The target is a GST C-terminal domain-containing protein from Pseudomonadota.

Target sequence: MWKGRLTQIPELAQINKVNVLSRMEWLDKELIDREFIAGGYYTVADITAQCAFVMAKAAVDIHIPAELTNLSDWWARVSSRPTARA

Starting binder sequence: SSSEIEFEIYFSFFGSPAFQDERKRERYVSMMRRFLRDALREEYPDVDVTVEPVEVDPEGVLFRVRLRN

The predicted pose of the binder on its target:
Amino acid sequence: MWKGRLTQIPELAQINKVNVLSRMEWLDKELIDREFIAGGYYTVADITAQCAFVMAKAAVDIHIPAELTNLSDWWARVSSRPTARA
Amino acid sequence: SSSEIEFEIYFSFFGSPAFQDERKRERYVSMMRRFLRDALREEYPDVDVTVEPVEVDPEGVLFRVRLRN
Repeated sequence: MWKGRLTQIPELAQINKVNVLSRMEWLDKELIDREFIAGGYYTVADITAQCAFVMAKAAVDIHIPAELTNLSDWWARVSSRPTARA
Repeated sequence: SSSEIEFEIYFSFFGSPAFQDERKRERYVSMMRRFLRDALREEYPDVDVTVEPVEVDPEGVLFRVRLRN
């Protein structure tokens, strides 16, 4: 994956669906007590994750599982921002 | 104070056949560029943000992001 932001794990490019699901489960857990990936504020970490999810959906039809409720709530939250609707 | 941060972000196309089509690939890269740029500009309004795709091929895209005060 990407890494240029600050916290990112080295390239996620070798991920199959199983690995991507594992990454989503990890992120869901991290979001239990955080509104955004880096904490209480929307940052470059959220922006890059949004772009990665859009690409994964377009490229390999990956969707956030509904049972990952924290990640799903996060997705709804960041997707409602004005730049996401443009 | 004037400062500049530069970093690169790589997004894999996961070997998807959909991204073997050069026109479709360029449309998605353009969309991603605009989203990254616009979201960063909105979040950091006092910062000059540029986002450019510096390597694009069927396997992925590498963006270079510059943030300058």

All structures and binding effects here are computed predictions, not measurements.

Mutant 1 changes binder Tyr44 to Phe, and as a result predicted affinity decreases sharply. The loop tyrosine only grazes target Thr43 and Val44, yet without its hydroxyl the binder has no reliable placement. Such faint contacts do not explain the loss.

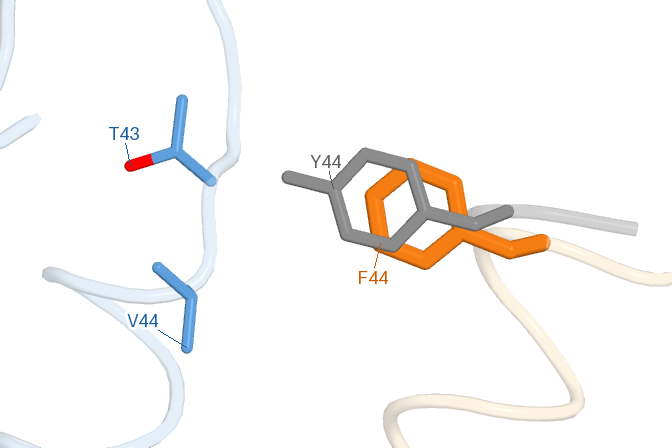
Binder Tyr44 to Phe beside target Thr43 and Val44, with the old side chain gray, the new one orange and target residues blue. In every panel, a dashed line is a polar contact in that particular model; the text follows the consensus of the predictions, so the two can differ.

Mutant 2, Ser12 to Gly with Leu40 to Tyr, hurts predicted binding. Binder Ser12 originally rests against target Ala13, and binder Leu40 against target Val44 and Ile47; the mutant's pose is uncertain. Glycine may loosen the first strand, or tyrosine may crowd the helix contact.

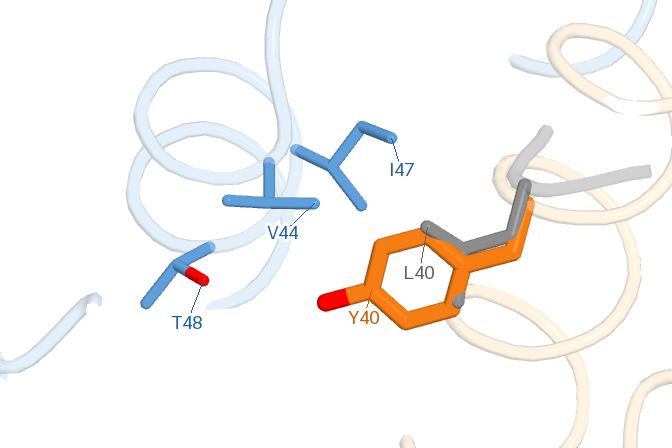
Binder Leu40 to Tyr, with target Val44, Ile47 and Thr48.

For mutant 3, Ile5 to Glu, the predicted binding outcome against the starting design is a large gain. Neither side chain holds a steady target contact from this first-strand position, but the pose moves. Binder Phe14 trades target Ala56 and Val60 for Arg23, binder Ala18 and Tyr28 reach target Ala59, and binder Ser16 loses its hydrogen bond to that alanine's backbone. The benefit may come indirectly from this repositioning. This becomes the working design.

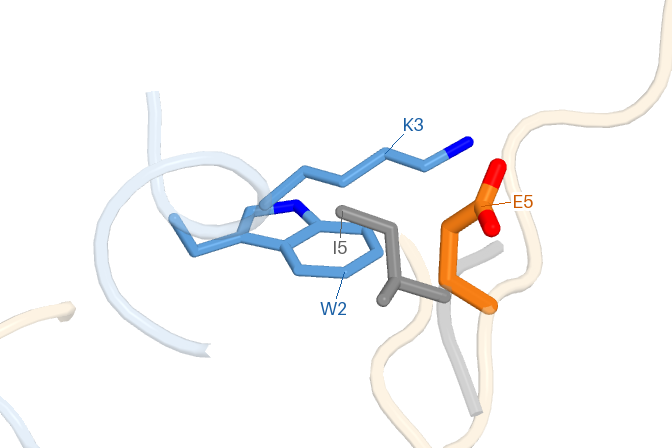
Binder Ile5 to Glu near target Trp2 and Lys3, with the old binder overlaid on the new pose.

As a result of Ser16 to Val and Asp38 to Asn, mutant 4's predicted affinity increases. Binder Ser16 only brushes target Val60, whereas valine packs against target Asn16 and Val60, plausibly a better nonpolar fit. Binder position 38 goes from no steady contact to grazing target Ala86. The pose moves again: binder Glu5 meets target Leu6, binder Glu8 gains a backbone hydrogen bond to target Gln8, and binder Phe11 meets target Ala13, while binder Phe14, Ala18 and Phe19 lose contacts. Neither mutation is isolated, and both carry forward.

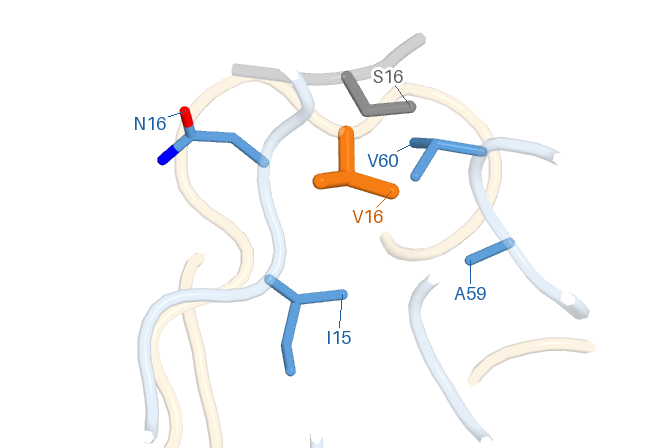
Binder Ser16 to Val, with target Ile15, Asn16, Ala59 and Val60.

Mutant 5 combines Ser3 to His, Ser12 to Asn and Tyr44 to Phe, which helps predicted binding. Binder His3 lays its ring against target Trp2, which serine hardly reached. Binder Asn12 preserves the backbone pairing with target Ala13 and Ile15 and the packing against target Gln14. Binder Phe44 adds target Leu6 to the tyrosine's contacts with target Trp2 and Arg5, and binder Glu43 gains a backbone hydrogen bond to target Arg5. Phe44 fared badly in mutant 1, so its new surroundings may matter, though its own share is unknown. All three join the working design.

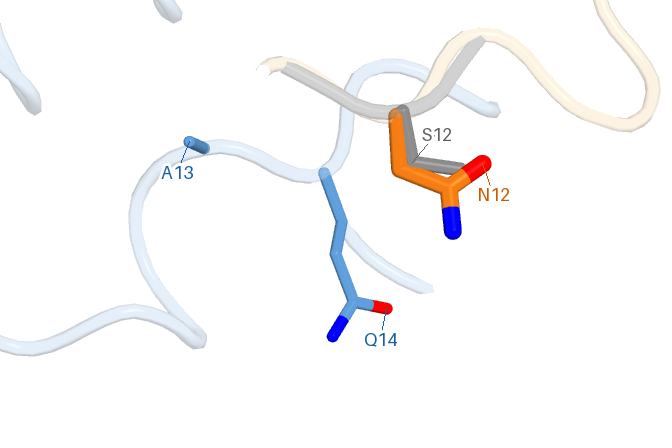
Binder Ser12 to Asn, with target Ala13 and Gln14.

For mutant 6, Glu8 to Tyr, Met32 to Phe and Leu36 to Val, the computed binding outcome against the working design is a large loss. Binder Glu8 hydrogen-bonds through backbone to target Gln8, while binder Met32 and Leu36 cover target Cys51, the methionine also reaching target Met55. The mutant cannot be placed reliably. A rigid ring and a shorter, branched side chain may fit this helix face poorly.

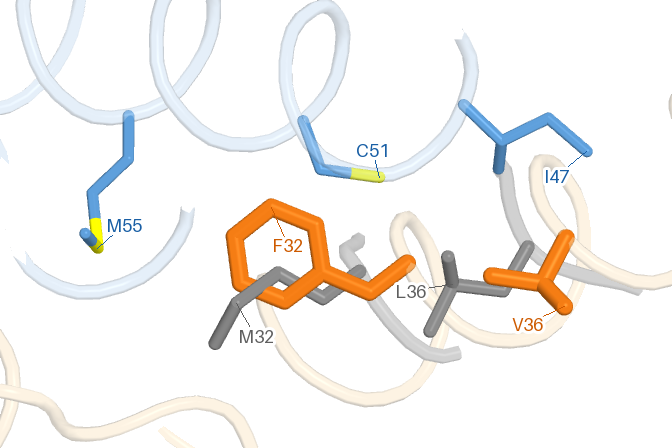
Binder Met32 to Phe and Leu36 to Val, with target Ile47, Cys51 and Met55.

With Leu40 to Arg in mutant 7, predicted affinity falls steeply. The binder's leucine sits against target Ile47, and arginine leaves no dependable pose. Burying a charge on this hydrophobic patch is the likely cost.

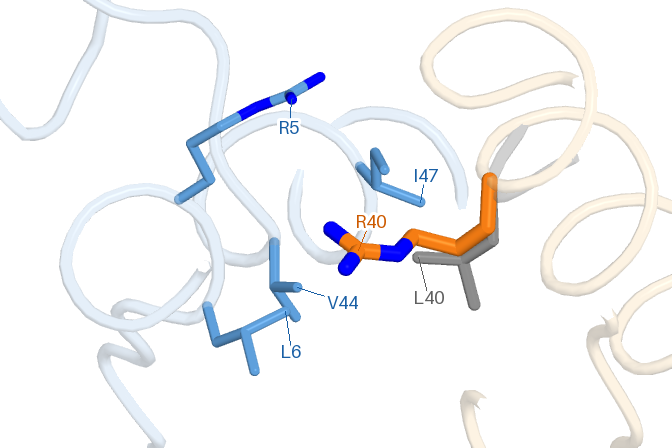
Binder Leu40 to Arg overlaid on the earlier pose, with target Arg5, Leu6, Val44 and Ile47.

Mutant 8, Phe7 to Leu, Tyr10 to Trp and Asn38 to Ser, badly hurts modelled binding. Binder Phe7 spans target Leu6, Gln8 and Val44, but leucine keeps only the valine. Binder position 10 loses its faint touch on target Ala13, and position 38 still grazes target Thr83. The pose shifts, adding packing at target Ala58, Ala59 and Met55 but pulling binder His3 and Glu5 off target Trp2. Losing the ring at position 7 may unseat that end.

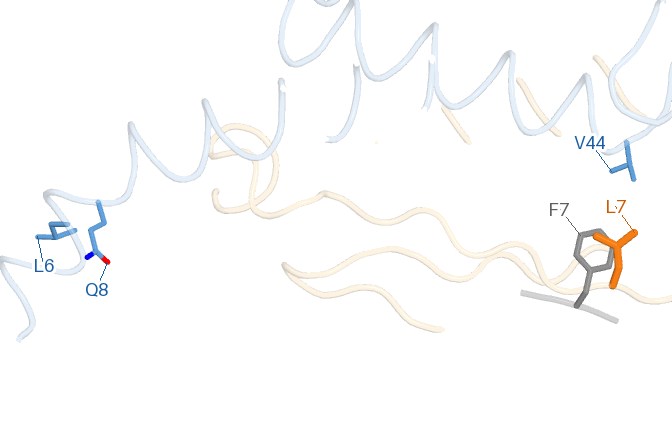
Binder Phe7 to Leu, with target Leu6, Gln8 and Val44.

For mutant 9, Tyr10 to Arg with Val16 to Ser, the outcome is a loss in predicted binding. Binder position 10 skims target Ala13 either way. Binder Val16 contacts target Ile15, Asn16 and Val60, while serine retains only the asparagine. Nearby packing rearranges, and binder Phe14 loses its backbone hydrogen bond to target Asn16. Like mutant 4, this suggests a nonpolar preference at position 16 without isolating it.

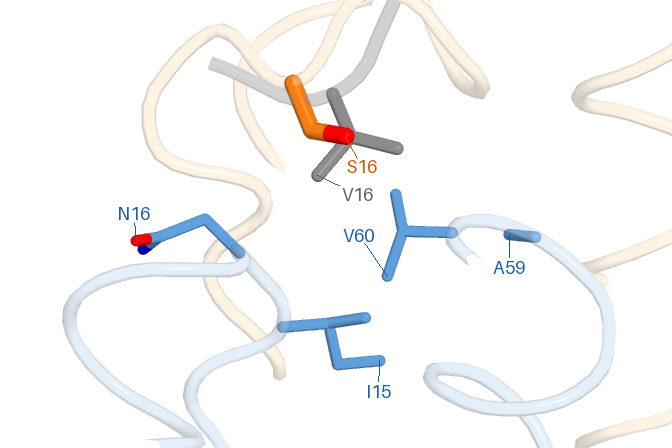
Binder Val16 to Ser, with target Ile15, Asn16, Ala59 and Val60.

As a result of Tyr10 to Phe and Phe35 to Trp, mutant 10's computed affinity decreases. Binder position 10 still only brushes target Ala13. Binder Trp35 keeps the phenylalanine's contacts with target Gln50 and Cys51 and adds target Ile47, so the contacts do not explain the decline.

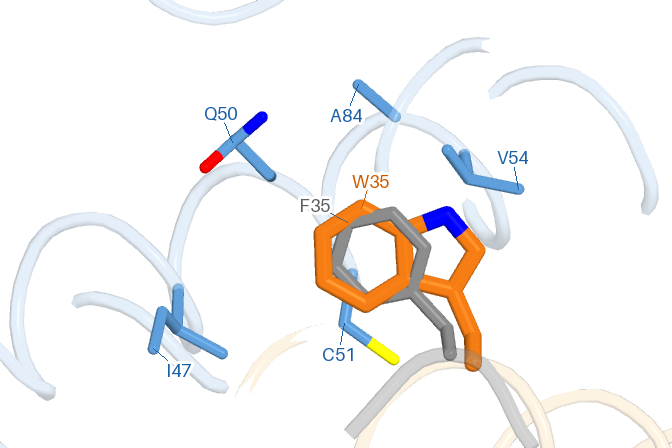
Binder Phe35 to Trp, with target Ile47, Gln50, Cys51, Val54 and Ala84.

The Asn69 to Phe change in mutant 11 greatly hurts predicted binding. The binder's terminal asparagine lies against target Trp2, whereas phenylalanine finds no steady partner. Binder His3 and Glu5 also leave that tryptophan, and binder Phe44 leaves target Arg5. The larger ring may not fit this cluster.

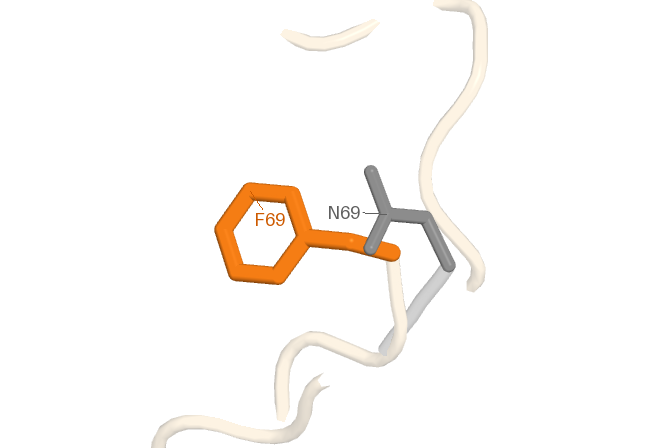
Binder Asn69 to Phe, with the old binder overlaid on the new pose.

For mutant 12, His3 to Phe, Ala18 to Ile and Glu43 to Trp, the expected binding outcome is a heavy loss. Beforehand, binder His3 contacts target Trp2, binder Ala18 grazes target Ala59, and binder Glu43 forms salt bridges with target Arg5 and Arg81 while resting on target Tyr42. Afterwards the pose is uncertain. Removing the charge that pairs with the arginines is a plausible cause, though the other mutations may contribute.

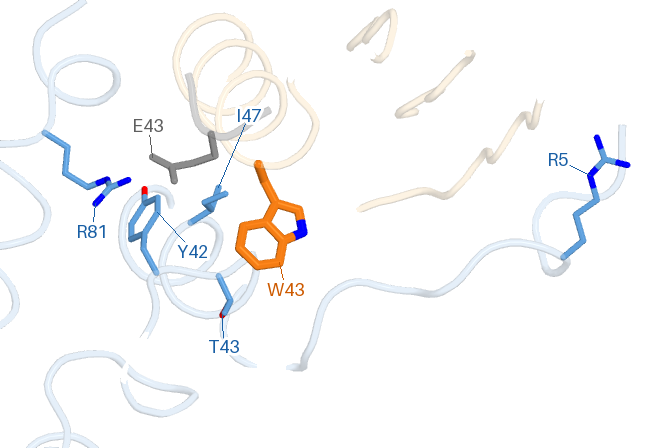
Binder Glu43 to Trp, with target Arg5, Tyr42, Thr43, Ile47 and Arg81.

With Glu5 to Leu, Tyr28 to Phe and Leu36 to Thr, mutant 13's predicted affinity drops sharply. In the working design, binder Glu5 contacts target Trp2 and Leu6, binder Tyr28 target Met55 and Ala59, and binder Leu36 target Cys51. No reliable pose remains. As in mutant 6, a small beta-branched residue at 36 may weaken the helix or its packing, but neither mutant tests this alone.

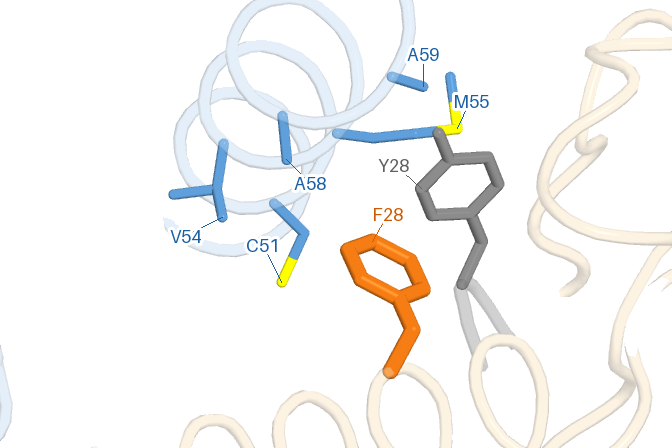
Binder Tyr28 to Phe, with target Cys51, Val54, Met55, Ala58 and Ala59.

The Glu8 to Arg change in mutant 14 hurts modelled binding. The backbone hydrogen bond to target Gln8 survives, and binder Met31 gains contact with target Met55. These contacts leave the loss unexplained; the charge reversal may act at longer range.

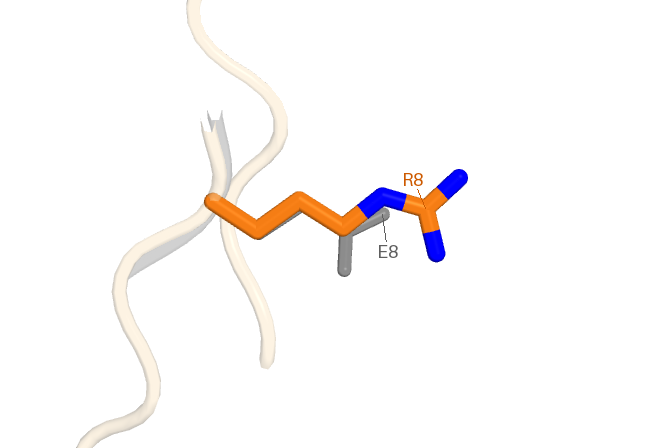
Binder Glu8 to Arg, with no target residue near enough to draw.

For mutant 15, Ile9 to Val with Phe35 to Leu, the predicted binding outcome is a large loss. Binder position 9 keeps faint contacts with target Gln8 and Thr48 but no longer reaches target Val44. Binder Leu35 retains target Cys51 and exchanges target Gln50 for Val54. Binder Leu40 slips off target Ile47, and binder Glu43 loses its backbone hydrogen bond to target Arg5. The smaller side chains may seat the helix less well.

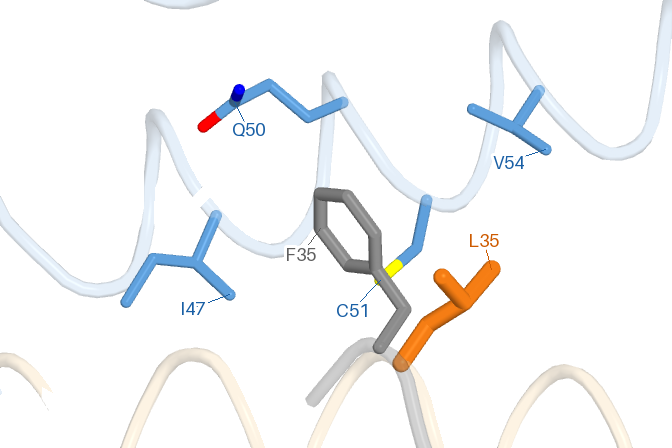
Binder Phe35 to Leu, with target Ile47, Gln50, Cys51 and Val54.

As a result of Phe7 to Tyr, mutant 16's predicted affinity decreases. Both rings contact target Leu6, Gln8 and Val44, and binder Asn12 gains a hydrogen bond to target Gln14. The added hydroxyl may be costly to bury in a largely nonpolar site.

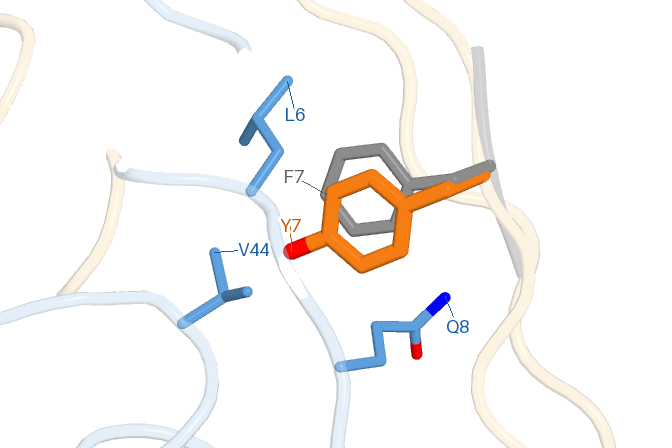
Binder Phe7 to Tyr, with target Leu6, Gln8 and Val44.

Mutant 17, Glu8 to Met, Leu40 to Trp and Phe44 to Met, severely hurts predicted binding. Binder Met8 keeps the backbone bond to target Gln8, and binder Trp40 extends beyond target Ile47 to Leu6 and Val44. However, binder positions 44 and 67 lose target Leu6, and binder Glu43 loses its backbone bond to target Arg5. Tryptophan may gain its contacts by displacing better-fitting neighbours.

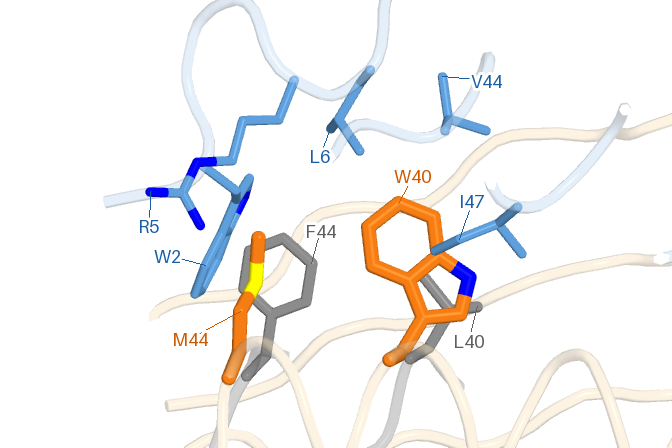
Binder Leu40 to Trp and Phe44 to Met, with target Trp2, Arg5, Leu6, Val44 and Ile47.

The best design is mutant 5, with a confidently modelled interface and far better predicted binding than the start. It carries Ser3 to His, Ile5 to Glu, Ser12 to Asn, Ser16 to Val, Asp38 to Asn and Tyr44 to Phe.

Final binder sequence: SSHEEEFEIYFNFFGVPAFQDERKRERYVSMMRRFLRNALREEFPDVDVTVEPVEVDPEGVLFRVRLRN

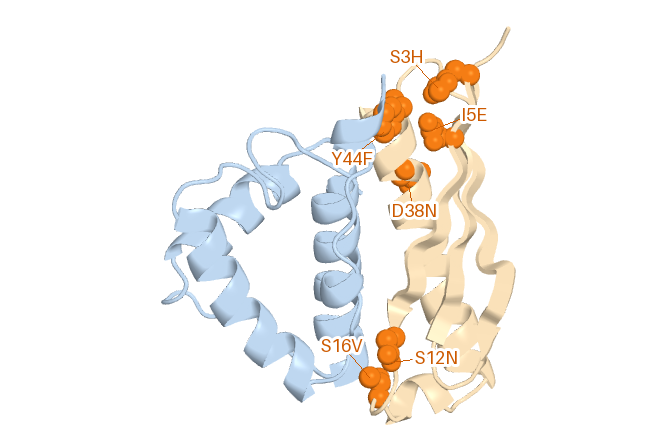
The final complex, with the target pale blue, the binder pale orange and side chains that differ from the start as orange spheres.

The predictions favor a binder whose first strand pairs with the backbone of target Ala13 and Ile15, and whose helix covers target Ile47, Cys51 and Met55 with closely fitting nonpolar side chains: binder Met32, Phe35, Leu36 and Leu40. Binder Phe7 bridges target Leu6 and Val44, binder Phe11 covers target Cys51 and Ala52, and binder Val16 suits target Ile15 and Val60. Around target Trp2, the favored arrangement is binder His3, Glu5, Phe44, Leu67 and Asn69, with Glu5 the only substitution that improves predicted binding alone. Glutamate is also favored at binder position 8 and probably at 43, opposite target Arg5 and Arg81.

The predictions disfavor arginine at binder positions 8 and 40, a ring hydroxyl at 7 and phenylalanine at 69. Less certainly, since these came in combinations, they disfavor large aromatics at 40, resizing 35 and shortening 36. Added contacts alone do not ensure better predicted binding.